# Side-chain requirements of a nanobody against a DUF1653 domain

The surface covered by the nanobody (VHH) lies across several strands and adjoining loops of its target, a DUF1653 domain-containing protein from the Bacteria candidate phyla. It mixes exposed hydrophobic side chains with acidic and basic ones. All structures and outcomes described here are computed predictions of the interface, not measurements.

Target sequence: MSMKLGKYQHYKGEFYEVIGIAKHSETLEELIVYRALYDSEEFGENALWVRPKQMFLENVTIDGKDVPRFKYVE

Starting nanobody sequence: QVQLQESGGGLVQPGGSLRLSCSASGSTSGLRVMGWYRQALGKQRELVANINRGGNTYYIDSVKGRFTISRDNAKNMVYLQMNSLKPEDTAVYFCNAVVLVSPRIHDFDQYWGQGTQVTVSS

Backbone model:
């Protein structure tokens, strides 16, 4: 595991808790397991999410600047 | 559709304190994240701190331990308590709000206040 667990902020401003790194049982792809630190009508309280590790750690381009999709907070 | 009104700026001596306030009005049901940016003369606007409805916060390193952001969700207010102020904190401070427009497409808008001047000088 080469990334920190804990609180991250998405580039759109909301906060998430990374609680672990899982492997997809059939493909062996690493998936970041993270929980929303907010509630939403569509997905409920503190929804649990997964996404490929590469996508979690990549930069995105916003207004011509490369920024992390998620930045570590603590 | 969201109007932001800042207050609390002013002139203060090094080591002093100020408390900024920002009130959000209008279509506020989708308010997610509120915060403060600042722009010093000749510099780009930079994030200072922000906070979501649940009280999760982010601060830039240069203000950690000196500034505290908080919000009152019922009043749609966000506050920035600025302690141990330094001349390098001199800037126009802008309130910012991020509002969810449509949950189906995760469409967000940003709104900005007009800014309040903070000057730290002896």
């Amino acid at each position: 595991m080469s990334m920190k667990l804990g609180k991250y902020q998405h580039y759109k401003g909301e906060f998430y808790e990374v609680i672990g790194i899982a492997k997809h049982s059939e493909t062996l792809e690493e998936l970041i397991v993270y929980r929303a630190l907010y509630d939403s009508e569509e997905f409920g309280e503190n929804a649990l999410w997964v996404r490929p590790k590469q996508m979690f750690l990549e930069n995105v381009t916003i207004d011509g600047k490369d920024v992390p999709r998620f930045k570590y907070v603590e | 559709q969201v109007q932001l009104q800042e207050s609390g700026g002013g002139l203060v001596q090094p080591g002093g304190s100020l408390r900024l306030s920002c009130s959000a009005s209008g279509s506020t049901s989708g308010l997610r994240v509120m915060g403060w940016y600042r722009q010093a003369l000749g510099k780009q606007r930079e994030l200072v701190a922000n906070i979501n409805r649940g009280g999760n916060t982010y601060y830039i390193d240069s203000v950690k331990g000196r500034f505290t952001i908080s919000r009152d969700n019922a009043k749609n207010m966000v506050y920035l308590q600025m302690n141990s102020l330094k001349p390098e904190d001199t800037a126009v401070y802008f309130c910012n709000a991020v509002v969810l427009v449509s949950p189906r497409i995760h469409d967000f808008d940003q709104y900005w206040g007009q800014g309040t001047q903070v000057t730290v000088s002896s």

Numbering is sequential along each chain, with no antibody scheme applied. Initially, the binder's CDR1 meets target Gly13 and Asp39, CDR2 covers the area around target Phe15, and CDR3 reaches target Lys12. Every mutation is made in the binder, on the best design so far.

## 1. Positions 32 and 108

The variant with Arg32 to Phe and Phe108 to Pro, set against the starting design, is predicted to be a far weaker binder. No reliable complex emerges. Phenylalanine cannot reproduce the hydrogen bond from Arg32 to the backbone of target Asp39, and proline removes the aromatic ring lying against target Lys12. Either loss could matter.

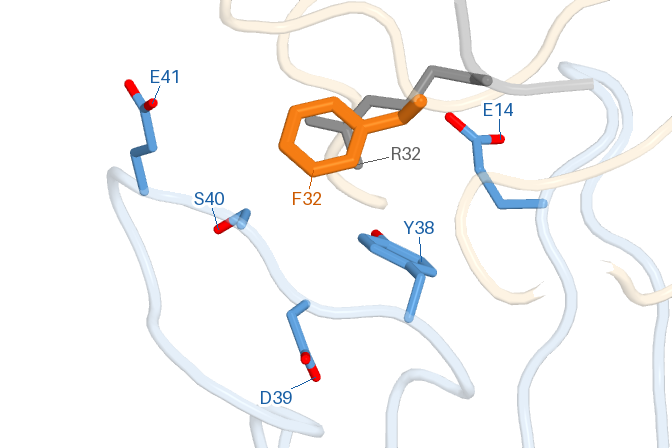
Arg32 to Phe near target Glu14, Tyr38 and Asp39, with the old side chain gray, the new one orange and target residues blue. The close-ups each come from a single predicted structure, whose polar contacts are dashed; only those that persist from model to model count as bonds in the text.

## 2. Positions 32, 58 and 108

The binder bearing Arg32 to Gln, Tyr58 to Leu and Phe108 to Ser underperforms the starting design in the prediction. Its pose shifts, and Gln32 hydrogen-bonds to target Glu14 instead of Asp39. Tyr58 in CDR2 spans target Phe15, Lys71 and Val73, whereas leucine lies against Gln9 and Phe15. Ser108 only grazes target Lys12. Losing the broad aromatic faces plausibly outweighs the new bond.

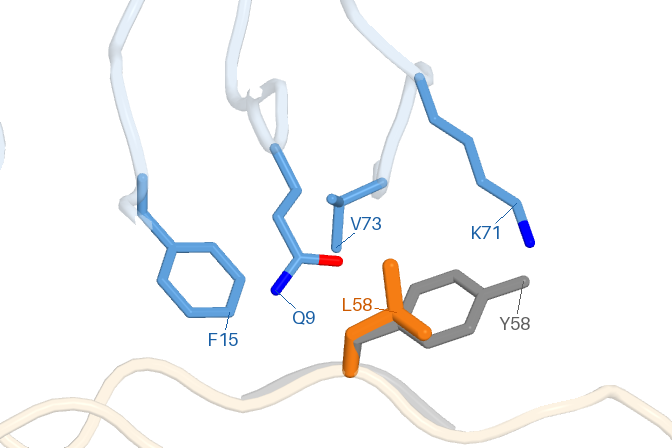
Tyr58 to Leu beside target Gln9, Phe15, Lys71 and Val73.

## 3. Positions 32 and 57

The binder receives Arg32 to His and Thr57 to Phe, and the predicted outcome is an improvement. His32 gives up the bond to target Asp39, but hydrogen-bonds to Glu14 and rests against it and Tyr38, a setting suited to a polar ring. Residue 57 stays peripheral, making histidine the likelier contributor. Binder Val33 also gains target Phe15, and binder Pro103 gains target Ser40 and Phe43. Both mutations are carried forward.

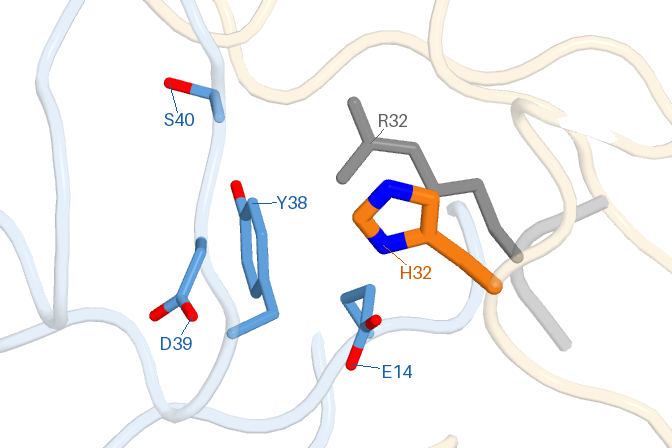
Arg32 to His beside target Glu14, Tyr38 and Asp39.

## 4. Positions 50, 56 and 57

With Asn50 to His, Asn56 to Asp and Phe57 to Asn, the modelled interaction is severely undermined. The binder finds no dependable placement. In CDR2, Asn50 normally hydrogen-bonds to target Gln9, and Asn56 to target Lys7. Histidine may crowd the first site, while aspartate puts charge near nonpolar target Phe15 and Leu37.

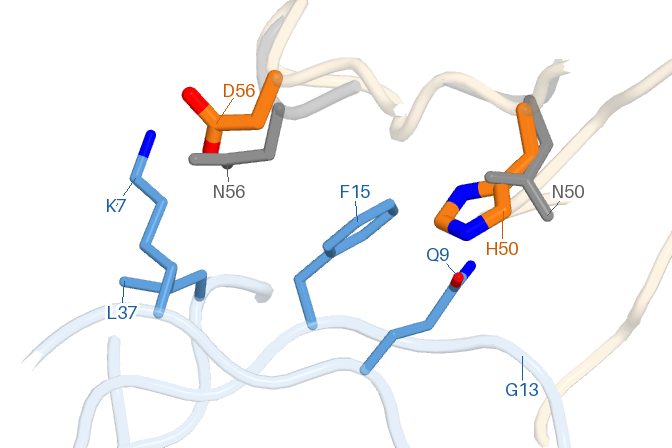
Asn56 to Asp and Asn50 to His, overlaid on the earlier pose, near target Lys7, Gln9, Phe15 and Leu37.

## 5. Positions 50, 52 and 108

For the variant with Asn50 to Ile, Asn52 to Leu and Phe108 to Trp, predicted binding strength falls sharply. The pose is unresolved. Aliphatic side chains cannot replace the hydrogen bonds from Asn50 to target Gln9, or from Asn52 in CDR2 to target Glu14 and the Leu37 backbone. Tryptophan may also overfill the site of Phe108, against target Lys12, Glu14 and Tyr38.

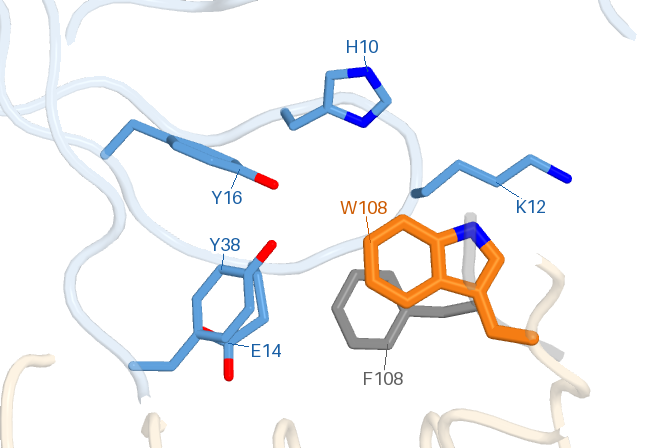
Phe108 to Trp, overlaid on the earlier pose, near target Lys12, Glu14 and Tyr38.

## 6. Positions 50 and 103

Introduced together, Asn50 to Leu and Pro103 to Ile greatly compromise the expected affinity. No convincing complex is obtained. Leucine cannot hydrogen-bond to target Gln9, and replacing proline may loosen CDR3 where it meets target Ser40 and Phe43.

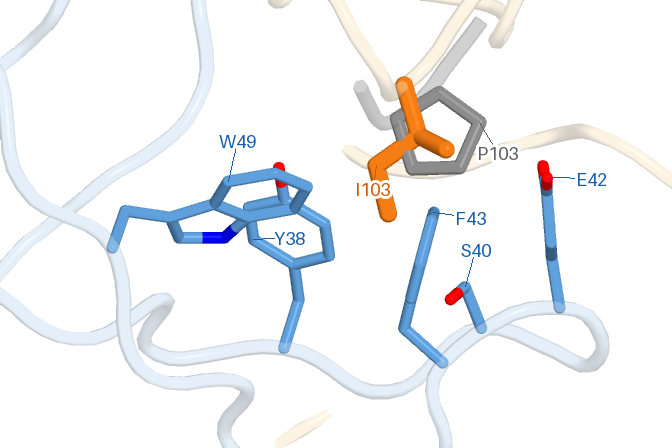
Pro103 to Ile near target Ser40, Glu42 and Phe43.

## 7. Positions 56 and 57

The variant with Asn56 to Lys and Phe57 to Tyr is predicted to bind far more weakly than the best design so far. Lys56 still touches target Phe15 and Leu37 but loses the hydrogen bond to Lys7, whose positive charge may repel it. Tyr57 remains marginal, so position 56 is the likelier cause.

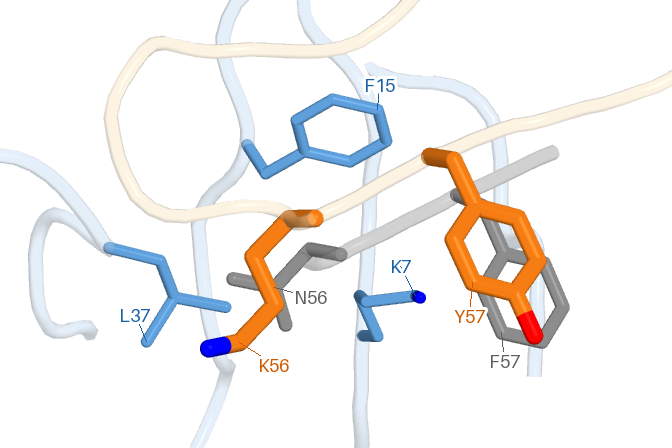
Asn56 to Lys and Phe57 to Tyr beside target Lys7, Phe15 and Leu37.

## 8. Positions 32 and 52

The binder bearing His32 to Arg and Asn52 to Arg falls far behind in the prediction. Its placement is uncertain. Both original residues hydrogen-bond to target Glu14. Since the starting design accommodates Arg32, suspicion falls on Arg52, which may be too long for the site despite its complementary charge.

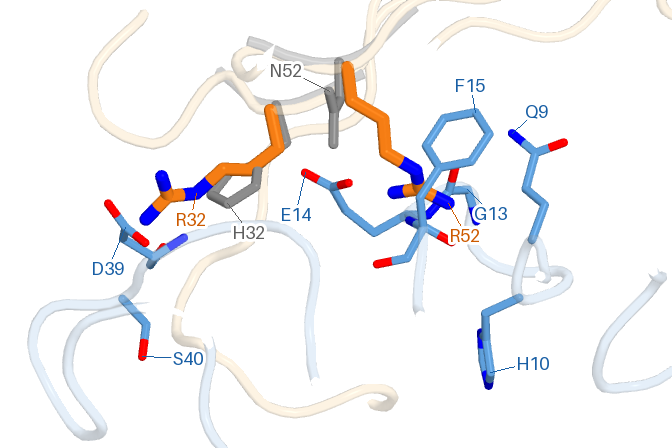
His32 to Arg and Asn52 to Arg, overlaid on the earlier pose, near target Glu14, Phe15 and Asp39.

## 9. Positions 33 and 52

Val33 is changed to Pro and Asn52 to Arg, and the computed outcome is a steep decline. Again no trustworthy pose appears, consistent with a poor fit for Arg52. Proline could also distort CDR1, where Val33 lies over target Gly13, Glu14 and Phe15.

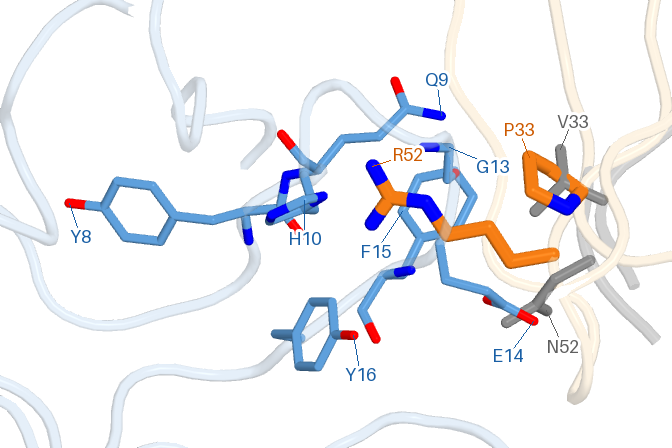
Asn52 to Arg and Val33 to Pro, overlaid on the earlier pose, near target Gly13, Glu14 and Phe15.

## 10. Positions 58, 98 and 107

With Tyr58 to Phe, Val98 to Glu and Asp107 to Trp, the predicted interaction is undermined. Phe58 retains contact with target Phe15, Lys71 and Val73. In CDR3, Trp107 replaces a salt bridge to target Lys12 with packing, and Glu98 brings negative charge near target Glu14. The altered charges may explain the decline.

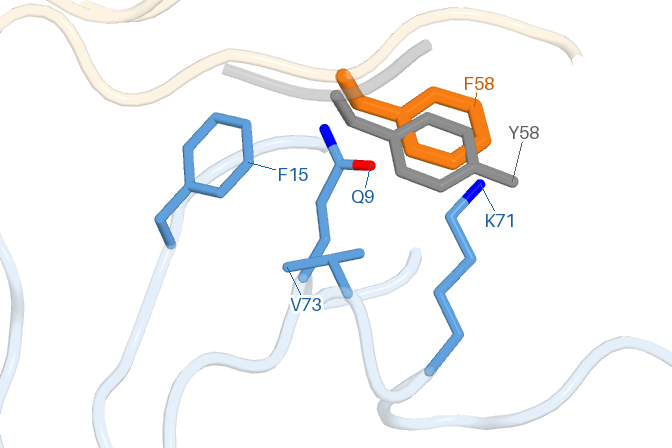
Tyr58 to Phe beside target Phe15, Lys71 and Val73.

## 11. Positions 56 and 108

For the variant with Asn56 to Ser and Phe108 to Asp, modelled binding strength shrinks greatly. The pose shifts, and the shorter Ser56 keeps target Phe15 but loses Lys7 and Leu37. Asp108 forms a salt bridge with target Lys12 while giving up Glu14 and Tyr38. The new charge pair apparently cannot compensate.

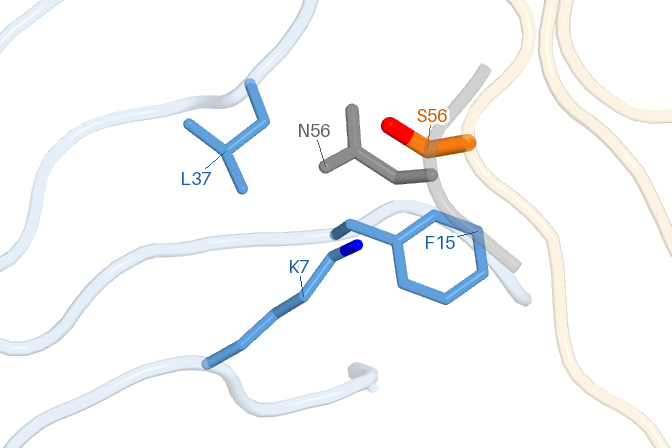
Asn56 to Ser beside target Lys7, Phe15 and Leu37.

## 12. Positions 104 and 107

Introduced into CDR3, Arg104 to Ser and Asp107 to Tyr leave the expected affinity roughly conserved. Ser104 keeps target Phe43 and adds Trp49, while Tyr107 loses the salt bridge to target Lys12 and finds no lasting partner. Either the effects offset each other or that bridge contributes little. Neither mutation is kept.

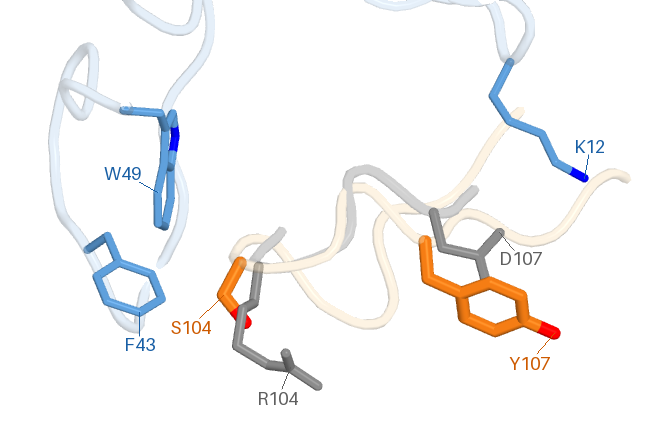
Arg104 to Ser and Asp107 to Tyr near target Lys12, Phe43 and Trp49.

## 13. Positions 57, 103 and 105

The variant with Phe57 to Thr, Pro103 to Lys and Ile105 to Pro is predicted to be a stronger binder than the best design so far. Ile105 has no stable partner, but Pro105 settles against target Phe43 and Trp49, and proline rings suit aromatic faces. Lys103 trades target Ser40 and Phe43 for Glu42, to which its backbone hydrogen-bonds. Thr57 stays peripheral. The CDR3 gains plausibly outweigh the loss of binder Arg104's packing on target Phe43 and binder His106's bond to target Tyr16. All three mutations are carried forward.

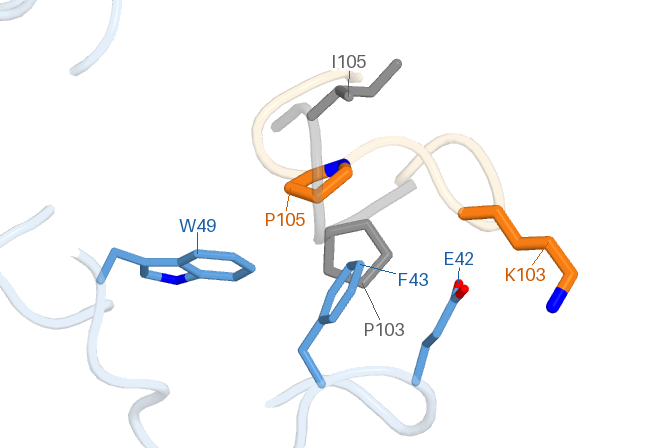
Pro103 to Lys and Ile105 to Pro, with the old binder overlaid on the new pose, near target Glu42, Phe43 and Trp49.

## 14. Positions 57 and 100

The binder bearing Thr57 to Trp and Leu100 to Arg outperforms the best design so far in the prediction. In CDR3, Arg100 exchanges leucine's contact with target Phe43 for a salt bridge to Glu42, although binder Lys103 loses its backbone bond there. Trp57 merely brushes target Phe15, so the charge pair is the more plausible source of the gain. Both mutations are retained.

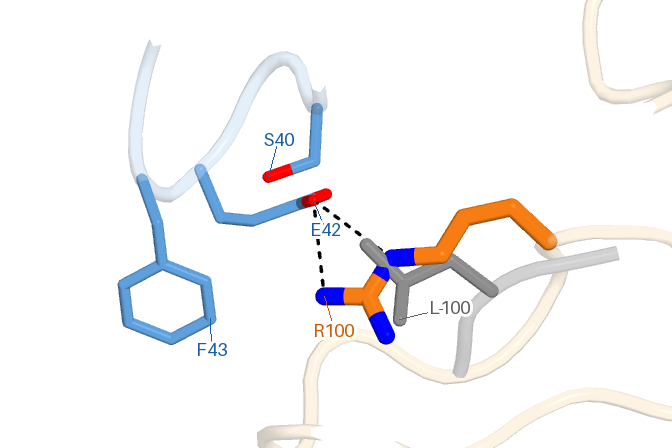
Leu100 to Arg beside target Ser40, Glu42 and Phe43.

## 15. Positions 100, 103 and 104

The binder receives Arg100 to Asn, Lys103 to Asn and Arg104 to Leu, and the predicted outcome is a decline. Asn100 loses the salt bridge to target Glu42. Asn103 still touches that glutamate, and residue 104 remains barely in reach of target Phe43. The result suggests that this acidic loop favors positive charge.

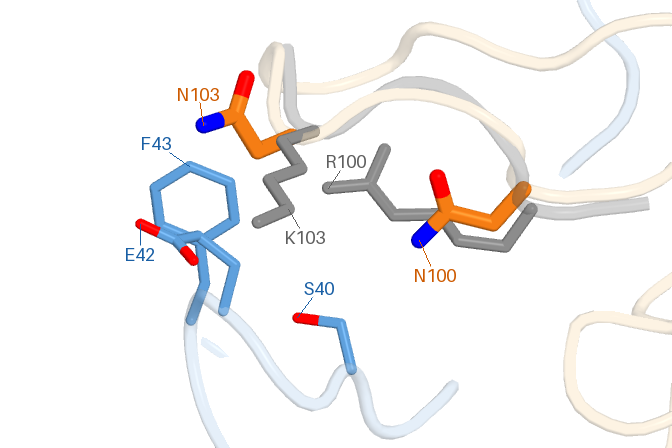
Lys103 to Asn and Arg100 to Asn near target Ser40, Glu42 and Phe43.

## 16. Positions 52 and 108

With Asn52 to Met and Phe108 to Asp, the computed interaction is badly undermined. No credible pose remains. Methionine cannot replace the hydrogen bonds to target Glu14 and the Leu37 backbone, and aspartate substitutes negative charge for a ring lying against that same glutamate.

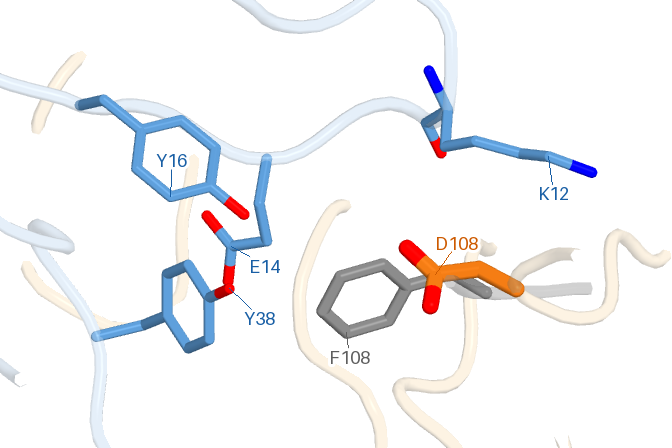
Phe108 to Asp, overlaid on the earlier pose, near target Lys12, Glu14 and Tyr38.

## 17. Positions 58 and 108

For the variant with Tyr58 to Ser and Phe108 to Thr, predicted binding strength drops steeply. Ser58 hydrogen-bonds to target Gln9 but no longer reaches Lys71 or Val73, and Thr108 loses target Glu14 and Tyr38. Binder Asn56 also loses its bond to target Lys7. New hydrogen bonds, including those from binder His106, seem a poor substitute for aromatic packing.

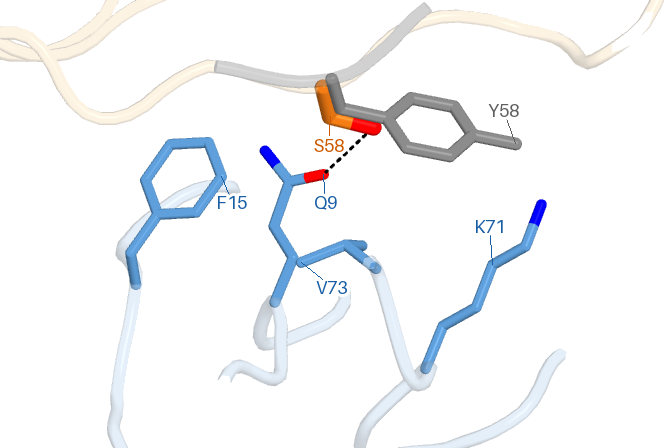
Tyr58 to Ser beside target Gln9, Phe15, Lys71 and Val73.

## 18. Positions 50 and 107

Introduced together, Asn50 to Leu and Asp107 to Ser greatly compromise the modelled affinity. Leu50 rests against target Phe15 instead of hydrogen-bonding to Gln9, and neighboring CDR2 contacts rearrange. Ser107 loses the salt bridge to target Lys12. Because variant 12 tolerates losing that bridge, position 50 is the likelier cause.

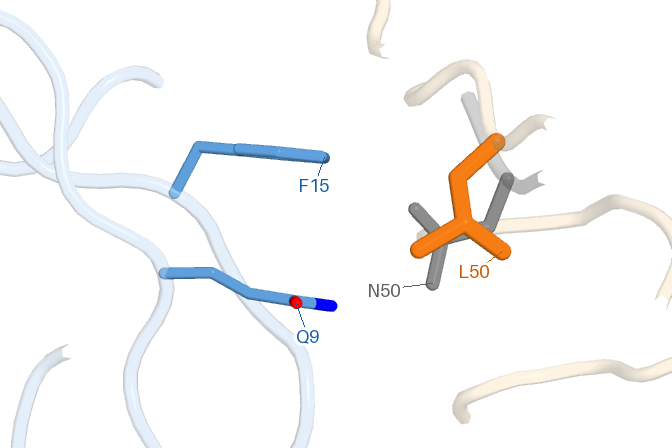
Asn50 to Leu beside target Gln9 and Phe15.

## The resulting design

Variant 14 is the best overall, with a confidently modelled interface and far stronger predicted binding than the start. It carries Arg32 to His, Thr57 to Trp, Leu100 to Arg, Pro103 to Lys and Ile105 to Pro.

Final sequence: QVQLQESGGGLVQPGGSLRLSCSASGSTSGLHVMGWYRQALGKQRELVANINRGGNWYYIDSVKGRFTISRDNAKNMVYLQMNSLKPEDTAVYFCNAVVRVSKRPHDFDQYWGQGTQVTVSS

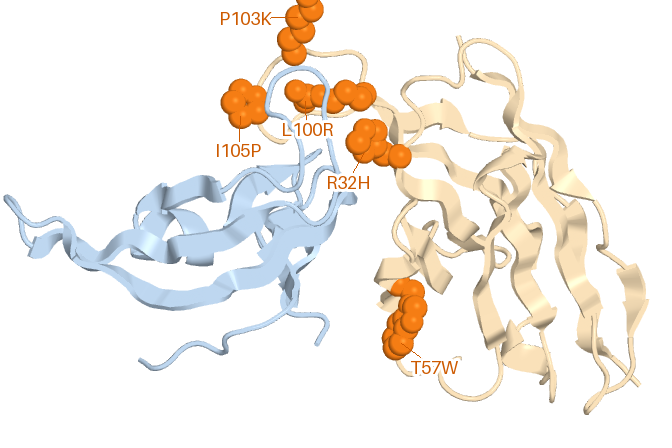
The whole final complex, with the target pale blue, the binder pale orange and side chains that differ from the start as orange spheres.

## What the target favors

Because mutations come in groups, individual preferences remain inferences. The predictions favor compact amides at binder positions 50, 52 and 56, bonding to target Gln9, to Glu14 and the Leu37 backbone, and to Lys7, respectively. Every variant replacing one of these asparagines fares far worse. Aromatic side chains are favored at binder position 58, over target Phe15, Lys71 and Val73, and at 108, where phenylalanine meets target Glu14 and Tyr38. Histidine at binder position 32 combines hydrogen bonding and packing at that same site.

In CDR3, the models favor positive charge near target Glu42, particularly Arg100, and proline at 105 against target Phe43 and Trp49. Binder His106 nestles among target His10, Tyr16, Tyr34, Trp49 and Phe70, though no variant replaces it. Binder positions 57, 104 and 107 appear more permissive. The predictions argue against making the CDR2 asparagines hydrophobic or charged, shrinking the aromatics at 58 and 108, or removing positive charge from CDR3.